# Fitting an antibody to an ant fatty acid synthase-like protein

A tyrosine stands out from a helix at this site, with charged residues around it and a strand rich in isoleucine and leucine alongside. It belongs to the target, a fatty acid synthase-like protein from Wasmannia auropunctata, of which the sequence here may be a single domain.

Target: LDNHILAYRRYYCHKDKSYIILGGLGGFGLELTDWLIFRGARNVVLISRTGIKNGYQRMKVQLWKSYGVNVLIIKDIDVANIQDCEYLLRTAEKEGPVDAIFNLGVVLKDSVLKNQTAETFAESF

Starting antibody Fv: VH: QVQLVESGGGLVQPGGSLRLSCAASGFFFDDYAMSWVRQAPGKGLEWVSAIKWNGDNTYYADSVKGRFTISRDNSKNTLYLQMNSLRAEDTAVYYCARPLYQTNAPDDFAVWGQGTLVTVSS VL: QSALTQPASVSGSPGQSITISCTGTSSNNIDNKFVSWYQQHPGKAPKLMIYGNSKRPSGVSNRFSGSKSGNTASLTISGLQAGDEADYYCSSETSKKYTVVFGTGTKVEIK

Predicted starting complex, target first:
Amino acid sequence: LDNHILAYRRYYCHKDKSYIILGGLGGFGLELTDWLIFRGARNVVLISRTGIKNGYQRMKVQLWKSYGVNVLIIKDIDVANIQDCEYLLRTAEKEGPVDAIFNLGVVLKDSVLKNQTAETFAESF
Amino acid sequence: QVQLVESGGGLVQPGGSLRLSCAASGFFFDDYAMSWVRQAPGKGLEWVSAIKWNGDNTYYADSVKGRFTISRDNSKNTLYLQMNSLRAEDTAVYYCARPLYQTNAPDDFAVWGQGTLVTVSS
Amino acid sequence: QSALTQPASVSGSPGQSITISCTGTSSNNIDNKFVSWYQQHPGKAPKLMIYGNSKRPSGVSNRFSGSKSGNTASLTISGLQAGDEADYYCSSETSKKYTVVFGTGTKVEIK
């Protein structure tokens, strides 16, 4: 396409939109979430199999909340299930329109896959 | 064990005031928005009020707006409902409720307290 | 606030299936919203049975299933047991952001 191919635009997040991070409490998930918040995100939705389970995860979430970030953590989402995806999207939209979805971990009915890096995921978009 | 325990109910005259408390334990209280839900004797459930995880935003049913104030103290894991200008129709069991997921909106109430009875009568 | 419409009662025999309806009103249409269902035994707090129209929380029997078609949600209880005798409430968010409305409630009777 014309001019956006040549743009060296930095990624900017919008404070009134929501950002969904699948595997968001994993190591890369926490780093990506930090980066999104640095870039302006103020509504983040983290999908986790277990929820917060260690002190580092809790410290990060509390730190983000102290910046005024709305942090939502949802468990029990199967991204291979369309009803679960609809539930996730509509729940996230309560805070603002979903701007991006980052898939750092693919969880299928039959297996748990390792988290993808933020680089790999960003290349898919 | 995840638990919510309400207290502060009792008998009060019309026009009076009462403060309800809800003590939370077994989960990280400041991860959740919280709600009050009431049930008049022999009647159905009525949502009353909600508050965001950090206390910054509060929401009220029209029937209580201007008379009730929801608040929270995250250092004490406690939710409050200050009820002023009480009327007979406020007579109900008051439950505190927590959503299934960490969210800023009341939805999908997965954890409930036992309720505390408020009776407004002359 | 306008409650969602439910039948006052539904009855069934042990082992049968029953269905409880929940219909949106003109002020609280549920066509594009998620519906939750609560079970309440006398003197007890409500228990979440279904959320997101059809999802079951951990620990809820698969005898309970939910669905929604248009402006009407349904809770189906299969293999009806004596312990299922209770009041059942649907709920949904209202048109006002961050607010909730409940249904009128349905008493399930085992006959």

All structures and binding effects here are model predictions, and experiments might show something different. Residues are numbered sequentially along each chain, not by an antibody scheme. Each candidate was built on the best design so far, the template, and compared with it.

## The central strand and its flanks

The first candidate combined heavy-chain Asp30Asn/Gln102Phe/Asp108Trp with light-chain Lys55Thr and was predicted to destabilize the complex severely. Heavy-chain Gln102 had rested against the target's Ile73, and Asp108 had hydrogen-bonded to that helix tyrosine, Tyr87. Light-chain Lys55 had formed a salt bridge with the target's Asp84, which threonine cannot do. The candidate could not be placed reliably, so its new contacts are unknown.

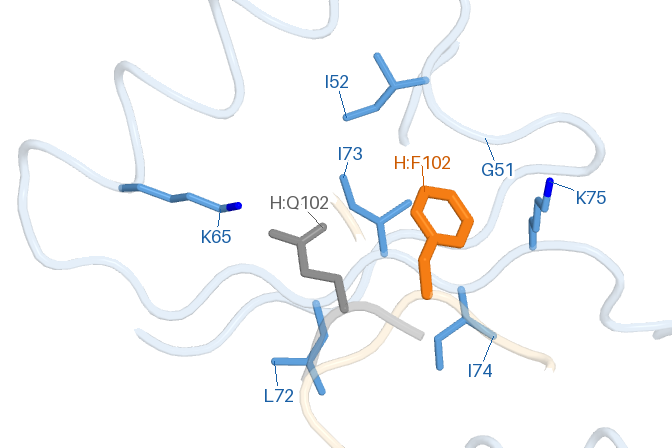
Heavy-chain Gln102Phe near the target's Ile52, Lys65 and Ile73, with the old side chain gray, the new one orange and target residues blue. In every panel, a dashed line is a polar contact in that particular model; the description keeps to bonds found in a majority of the models.

With heavy-chain Tyr101Ser/Asn104Gln, in CDR-H3, predicted affinity was higher. Serine gave up most of the tyrosine's contact with the target's Ile74, Lys75 and Tyr87, while glutamine traded hydrogen bonds to the target's Asn70 and Glu95 for contact with Leu72. Heavy-chain Lys52 gained a salt bridge to Glu95 and Thr103 reached Ile74, which may have compensated. Both edits entered the template.

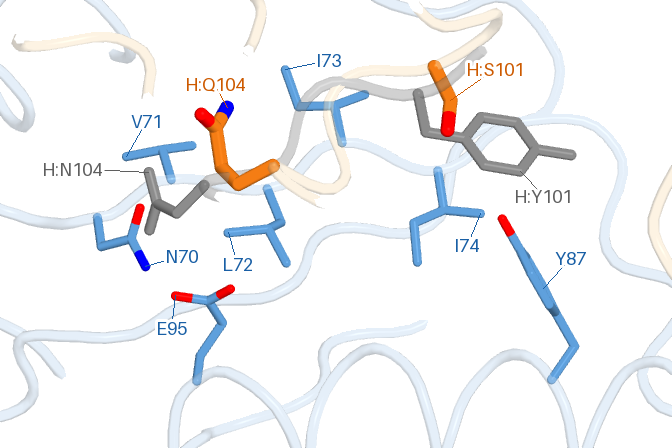
Heavy-chain Tyr101Ser/Asn104Gln with the target's Asn70, Leu72, Ile74, Tyr87 and Glu95.

Heavy-chain Gln104Arg with light-chain Asn32Asp/Glu93Asp/Lys97Arg sent computed binding sharply down. The new heavy-chain arginine formed a salt bridge with the target's Glu95, but heavy-chain Lys52 lost its own, so the bridge merely changed hands. Both light-chain aspartates preserved the earlier contacts, whereas Arg97 lost the lysine's hold on the target's Lys94.

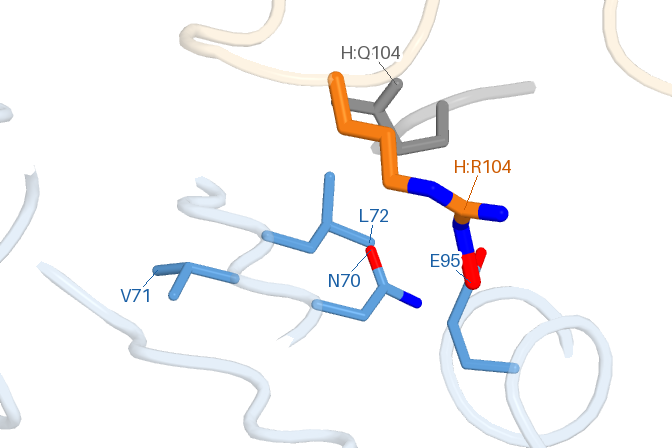
Heavy-chain Gln104Arg beside the target's Asn70, Leu72 and Glu95.

Predicted affinity also decreased steeply with heavy-chain Thr103Ile/Asp107Ile. Residue 103 moved from the target's Ile74 and Thr91 to Val71, Leu72 and Ile73, plausible company for isoleucine. Ile107, however, found no lasting partner, and it removed a negative charge near the target's Lys94. Hydrogen bonds from heavy-chain Trp53 and light-chain Asn32 disappeared too.

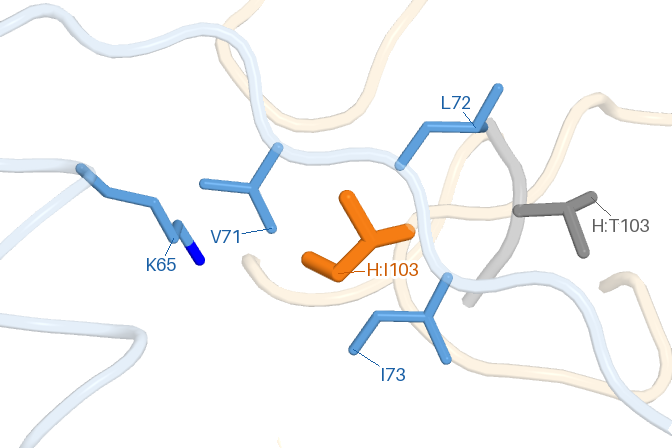
Heavy-chain Thr103Ile by the target's Val71, Leu72 and Ile73, with the old binder overlaid on the new pose.

Heavy-chain Gln102Ile/Thr103Ile/Gln104Asn plus light-chain Phe34Leu was predicted to stabilize the complex. Heavy-chain Ile102 kept the backbone-to-backbone hydrogen bond with the target's Ile73, Ile103 lay against Leu72, and the restored Asn104 bonded to Asn70 and Glu95 again. Branched hydrophobic side chains probably suit this greasy strand. In CDR-L1, Leu34 touched the target's Arg90 as well as Tyr87. All four edits were carried forward, with their separate contributions unresolved.

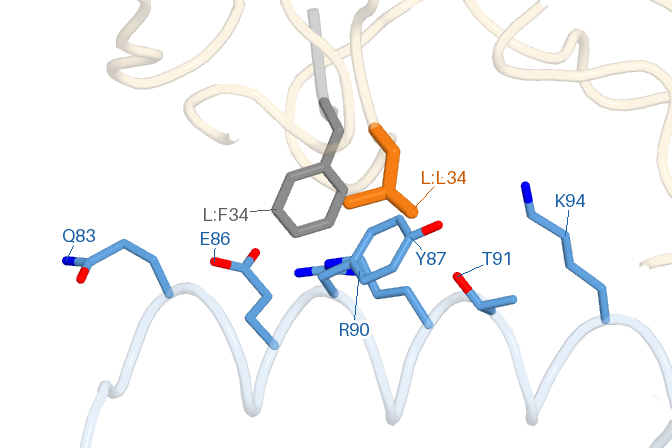
Light-chain Phe34Leu against the target's Tyr87 and Arg90.

Next came heavy-chain Asp30His/Ile102Tyr/Ile103Gln with light-chain Tyr51Gly, and predicted affinity was much lower. Heavy-chain His30 added a hydrogen bond to the target's Gln62, and Tyr102 spread across Val61, Lys65, Val71 and Ile73. But Gln103 set a polar group against the target's Leu72, and the light-chain glycine removed a framework ring that had leaned on Tyr87. Those costs may have outweighed the wider contact.

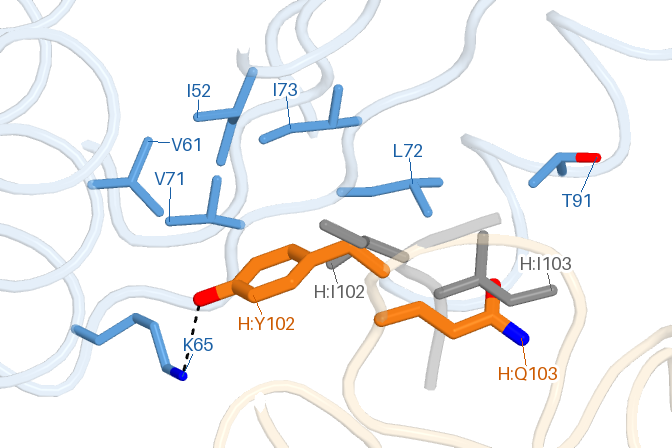
Heavy-chain Ile102Tyr/Ile103Gln among the target's Val61, Lys65, Val71, Leu72 and Ile73.

## Charged residues on the helices

Heavy-chain Asp108Lys with light-chain Asn32Tyr was predicted to destabilize the complex strongly. The lysine still hydrogen-bonded to the target's Tyr87, but the new tyrosine only grazed Glu86 and Arg90, losing the backbone hydrogen bond that asparagine had made to Arg90. The pose shifted, and light-chain Tyr51 and Lys55 came away from Tyr87. Either the reversed charge or the added bulk could have been responsible.

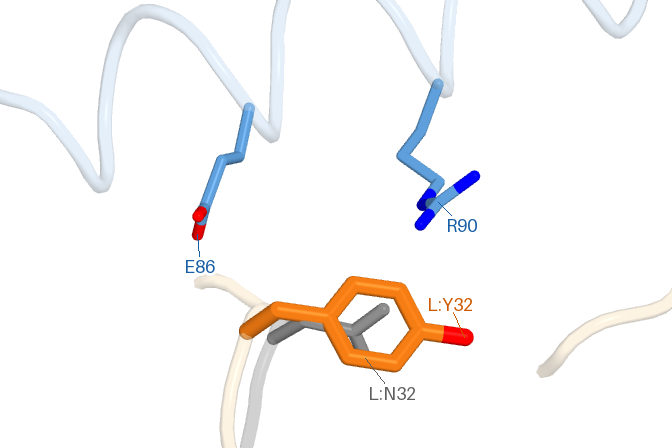
Light-chain Asn32Tyr near the target's Glu86 and Arg90, with the old binder overlaid on the new pose.

Computed binding went down with heavy-chain Asp31Trp/Lys52Leu. In CDR-H1, Asp31 had formed salt bridges with the target's Arg58 and Lys65. Tryptophan covered both, along with Ile52, Val61 and Ile73, but offered no countercharge. In CDR-H2, leucine could not replace the lysine's hydrogen bond to the target's Asn70.

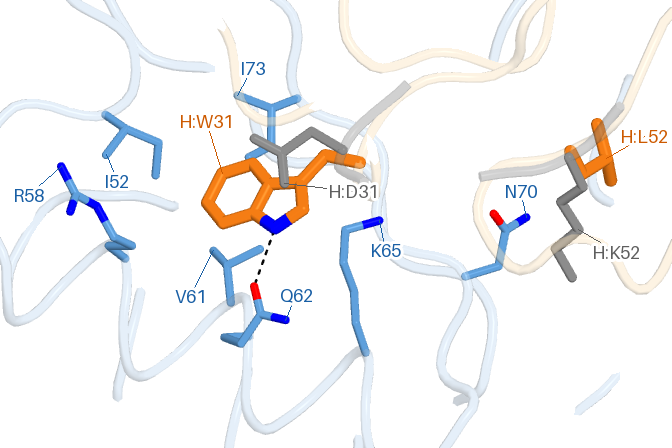
Heavy-chain Asp31Trp/Lys52Leu with the target's Arg58, Gln62, Lys65 and Asn70.

Heavy-chain Lys52Arg with light-chain Asn32Asp left predicted affinity essentially unchanged. Arginine kept the hydrogen bond to the target's Asn70, and aspartate kept the backbone bond to Arg90. Both swaps appeared to be tolerated, but the template stayed as it was.

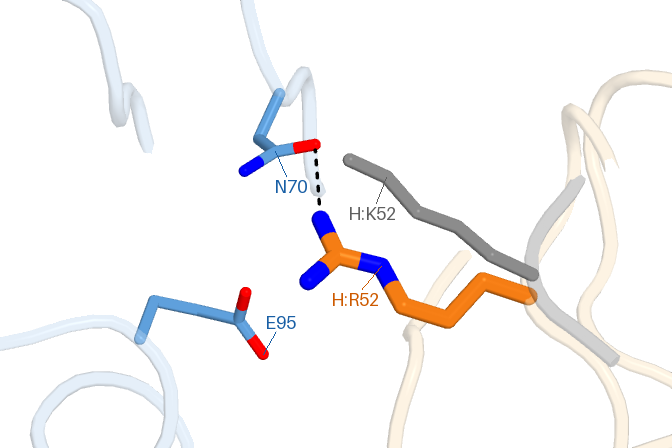
Heavy-chain Lys52Arg near the target's Asn70 and Glu95.

## Hydrophobic contacts and the rim

For heavy-chain Ile102Asn with light-chain Leu34Val, predicted affinity decreased greatly. Asparagine still touched the target's Ile73 and bonded to its backbone, but the backbone-to-backbone pairing was gone. The shorter valine lost the target's Tyr87 and scarcely reached Arg90. The pair probably loosened the fit at both strand and helix.

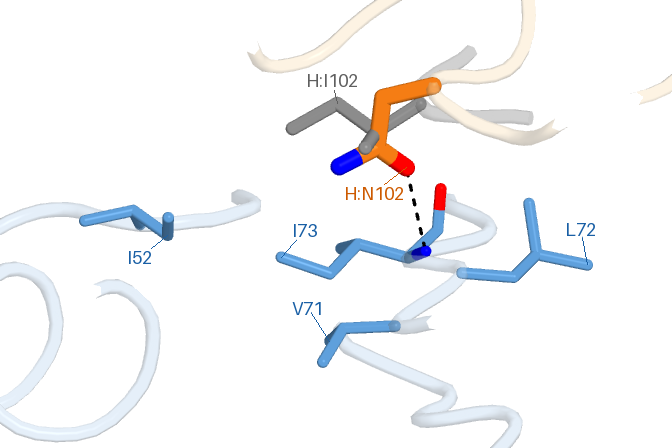
Heavy-chain Ile102Asn beside the target's Ile52, Val71, Leu72 and Ile73.

Heavy-chain Asp31Glu with light-chain Tyr98Leu lowered computed binding by a wide margin. Glutamate retained the salt bridge to the target's Arg58 but not the one to Lys65. In CDR-L3, Tyr98 had hydrogen-bonded to the target's Glu95 and the backbone of Lys94, and leucine, lacking a hydroxyl, made neither bond. Light-chain Glu93 also lost its salt bridge to Lys94.

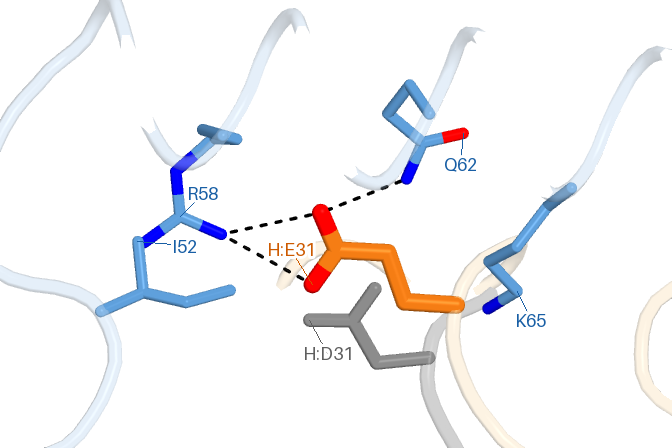
Heavy-chain Asp31Glu near the target's Arg58, Gln62 and Lys65.

Predicted affinity was lower for heavy-chain Phe28Leu with light-chain Asn32Leu. The phenylalanine ring had lain against the target's Arg58, which leucine only brushed. The light-chain leucine lost the backbone hydrogen bond to the target's Arg90. Neither hydrophobic replacement seemed to offer much to its neighboring arginine.

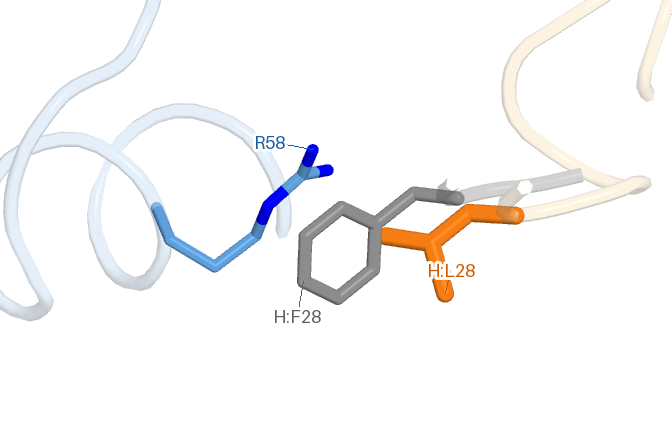
Heavy-chain Phe28Leu next to the target's Arg58.

Heavy-chain Phe28Thr/Trp53Tyr was predicted to destabilize the complex. Threonine made only glancing contact with the target's Arg58, while tyrosine met Lys65 as tryptophan had, though with a smaller ring. Heavy-chain Asp30 gained a salt bridge to Lys65, and Asp108 lost its hydrogen bond to the target's Tyr87.

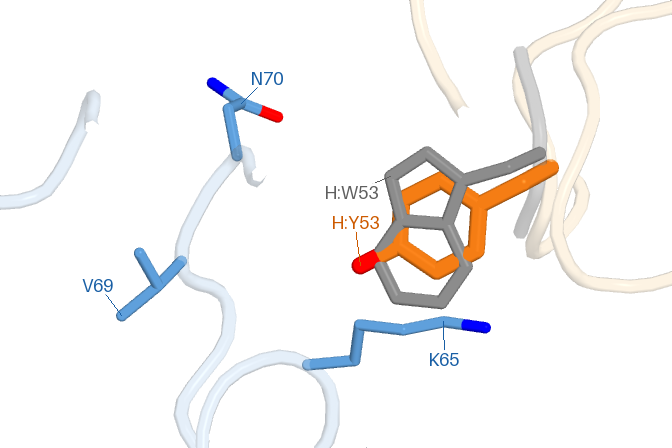
Heavy-chain Trp53Tyr with the target's Lys65, Val69 and Asn70.

With heavy-chain Asp31Glu/Asp108His, computed binding went down. Histidine kept the hydrogen bond to the target's Tyr87 and also pressed against it. Glutamate again bridged to the target's Arg58 but not Lys65, and heavy-chain Asp30 and Lys52 lost hydrogen bonds. The repeat suggests that the shorter aspartate fits better between the two basic residues.

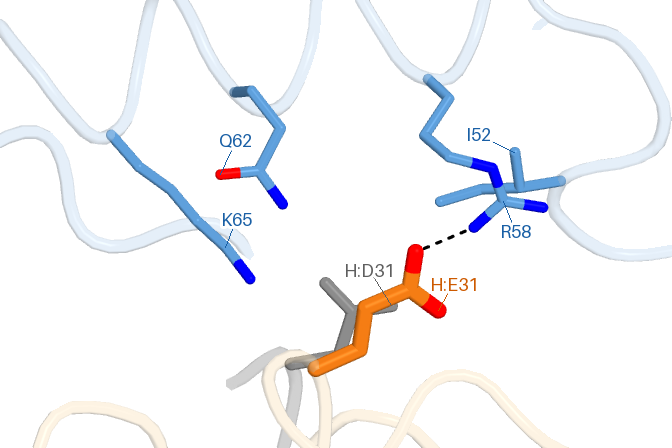
Heavy-chain Asp31Glu with the target's Ile52, Arg58, Gln62 and Lys65.

Predicted affinity increased with heavy-chain Phe28Thr/Ser101Phe. This time threonine both touched and hydrogen-bonded to the target's Arg58. Phenylalanine lay against the target's Ile74, Lys75 and Tyr87, a patch that serine had hardly engaged. It likely helped by restoring a ring there, although the starting tyrosine had covered the same patch and the contacts do not explain any preference between the rings. Both edits joined the template.

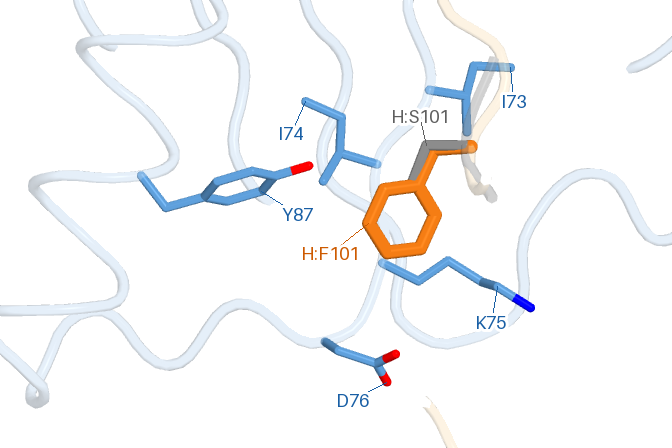
Heavy-chain Ser101Phe against the target's Ile74, Lys75 and Tyr87.

Heavy-chain Asp31Lys/Ile102Val with light-chain Leu34Asp/Glu93Ile was predicted to destabilize the complex heavily. No dependable pose emerged, so only the old contacts offer clues. Lysine put a positive charge where aspartate had paired with the target's Arg58 and Lys65, and valine trimmed the side chain at Ile73. The light-chain edits placed a charge by the target's Tyr87 and removed one by Lys94.

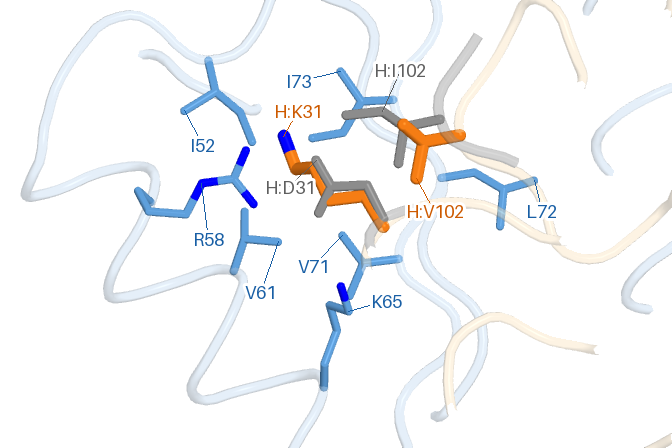
Heavy-chain Ile102Val/Asp31Lys near the target's Arg58, Lys65 and Ile73, with the variant overlaid on the earlier design's pose.

## The interface as a whole

The best design carried heavy-chain Phe28Thr/Tyr101Phe/Gln102Ile/Thr103Ile and light-chain Phe34Leu. Its predicted affinity was far higher than that of the start, and its interface was modelled with confidence.

Final antibody Fv: VH: QVQLVESGGGLVQPGGSLRLSCAASGFTFDDYAMSWVRQAPGKGLEWVSAIKWNGDNTYYADSVKGRFTISRDNSKNTLYLQMNSLRAEDTAVYYCARPLFIINAPDDFAVWGQGTLVTVSS VL: QSALTQPASVSGSPGQSITISCTGTSSNNIDNKLVSWYQQHPGKAPKLMIYGNSKRPSGVSNRFSGSKSGNTASLTISGLQAGDEADYYCSSETSKKYTVVFGTGTKVEIK

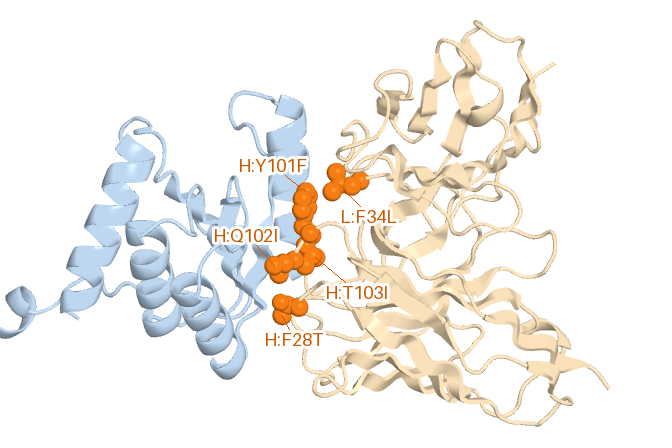
The final complex, with the target pale blue, the binder pale orange and the side chains that differ from the start as orange spheres.

Since edits always came in groups, preferences at single positions remain inferences. At the center, the predictions favored a hydrophobic CDR-H3: phenylalanine at 101 against the target's Ile74 and Tyr87, and isoleucines at 102 and 103 along Ile73 and Leu72, with the backbone pairing intact. Light-chain Leu34, Tyr51 and Lys55 completed the cover over Tyr87, with the lysine also bridging to the target's Asp84.

Around that center, the predictions favored matching charges and hydrogen bonds. Heavy-chain Asp31 served the target's Arg58 and Lys65, supported by Thr28, Asp30 and Trp53. Heavy-chain Asn104 met the target's Asn70, Asp107 met Lys94, and light-chain Tyr98 met Glu95.

The predictions argued against lengthening heavy-chain Asp31 or removing its charge, shrinking light-chain Leu34 or Tyr51, and putting a bulky hydrophobic residue at light-chain 32. Extra contact from a large ring was not enough when a candidate gave up salt bridges or close-fitting neighbors to get it.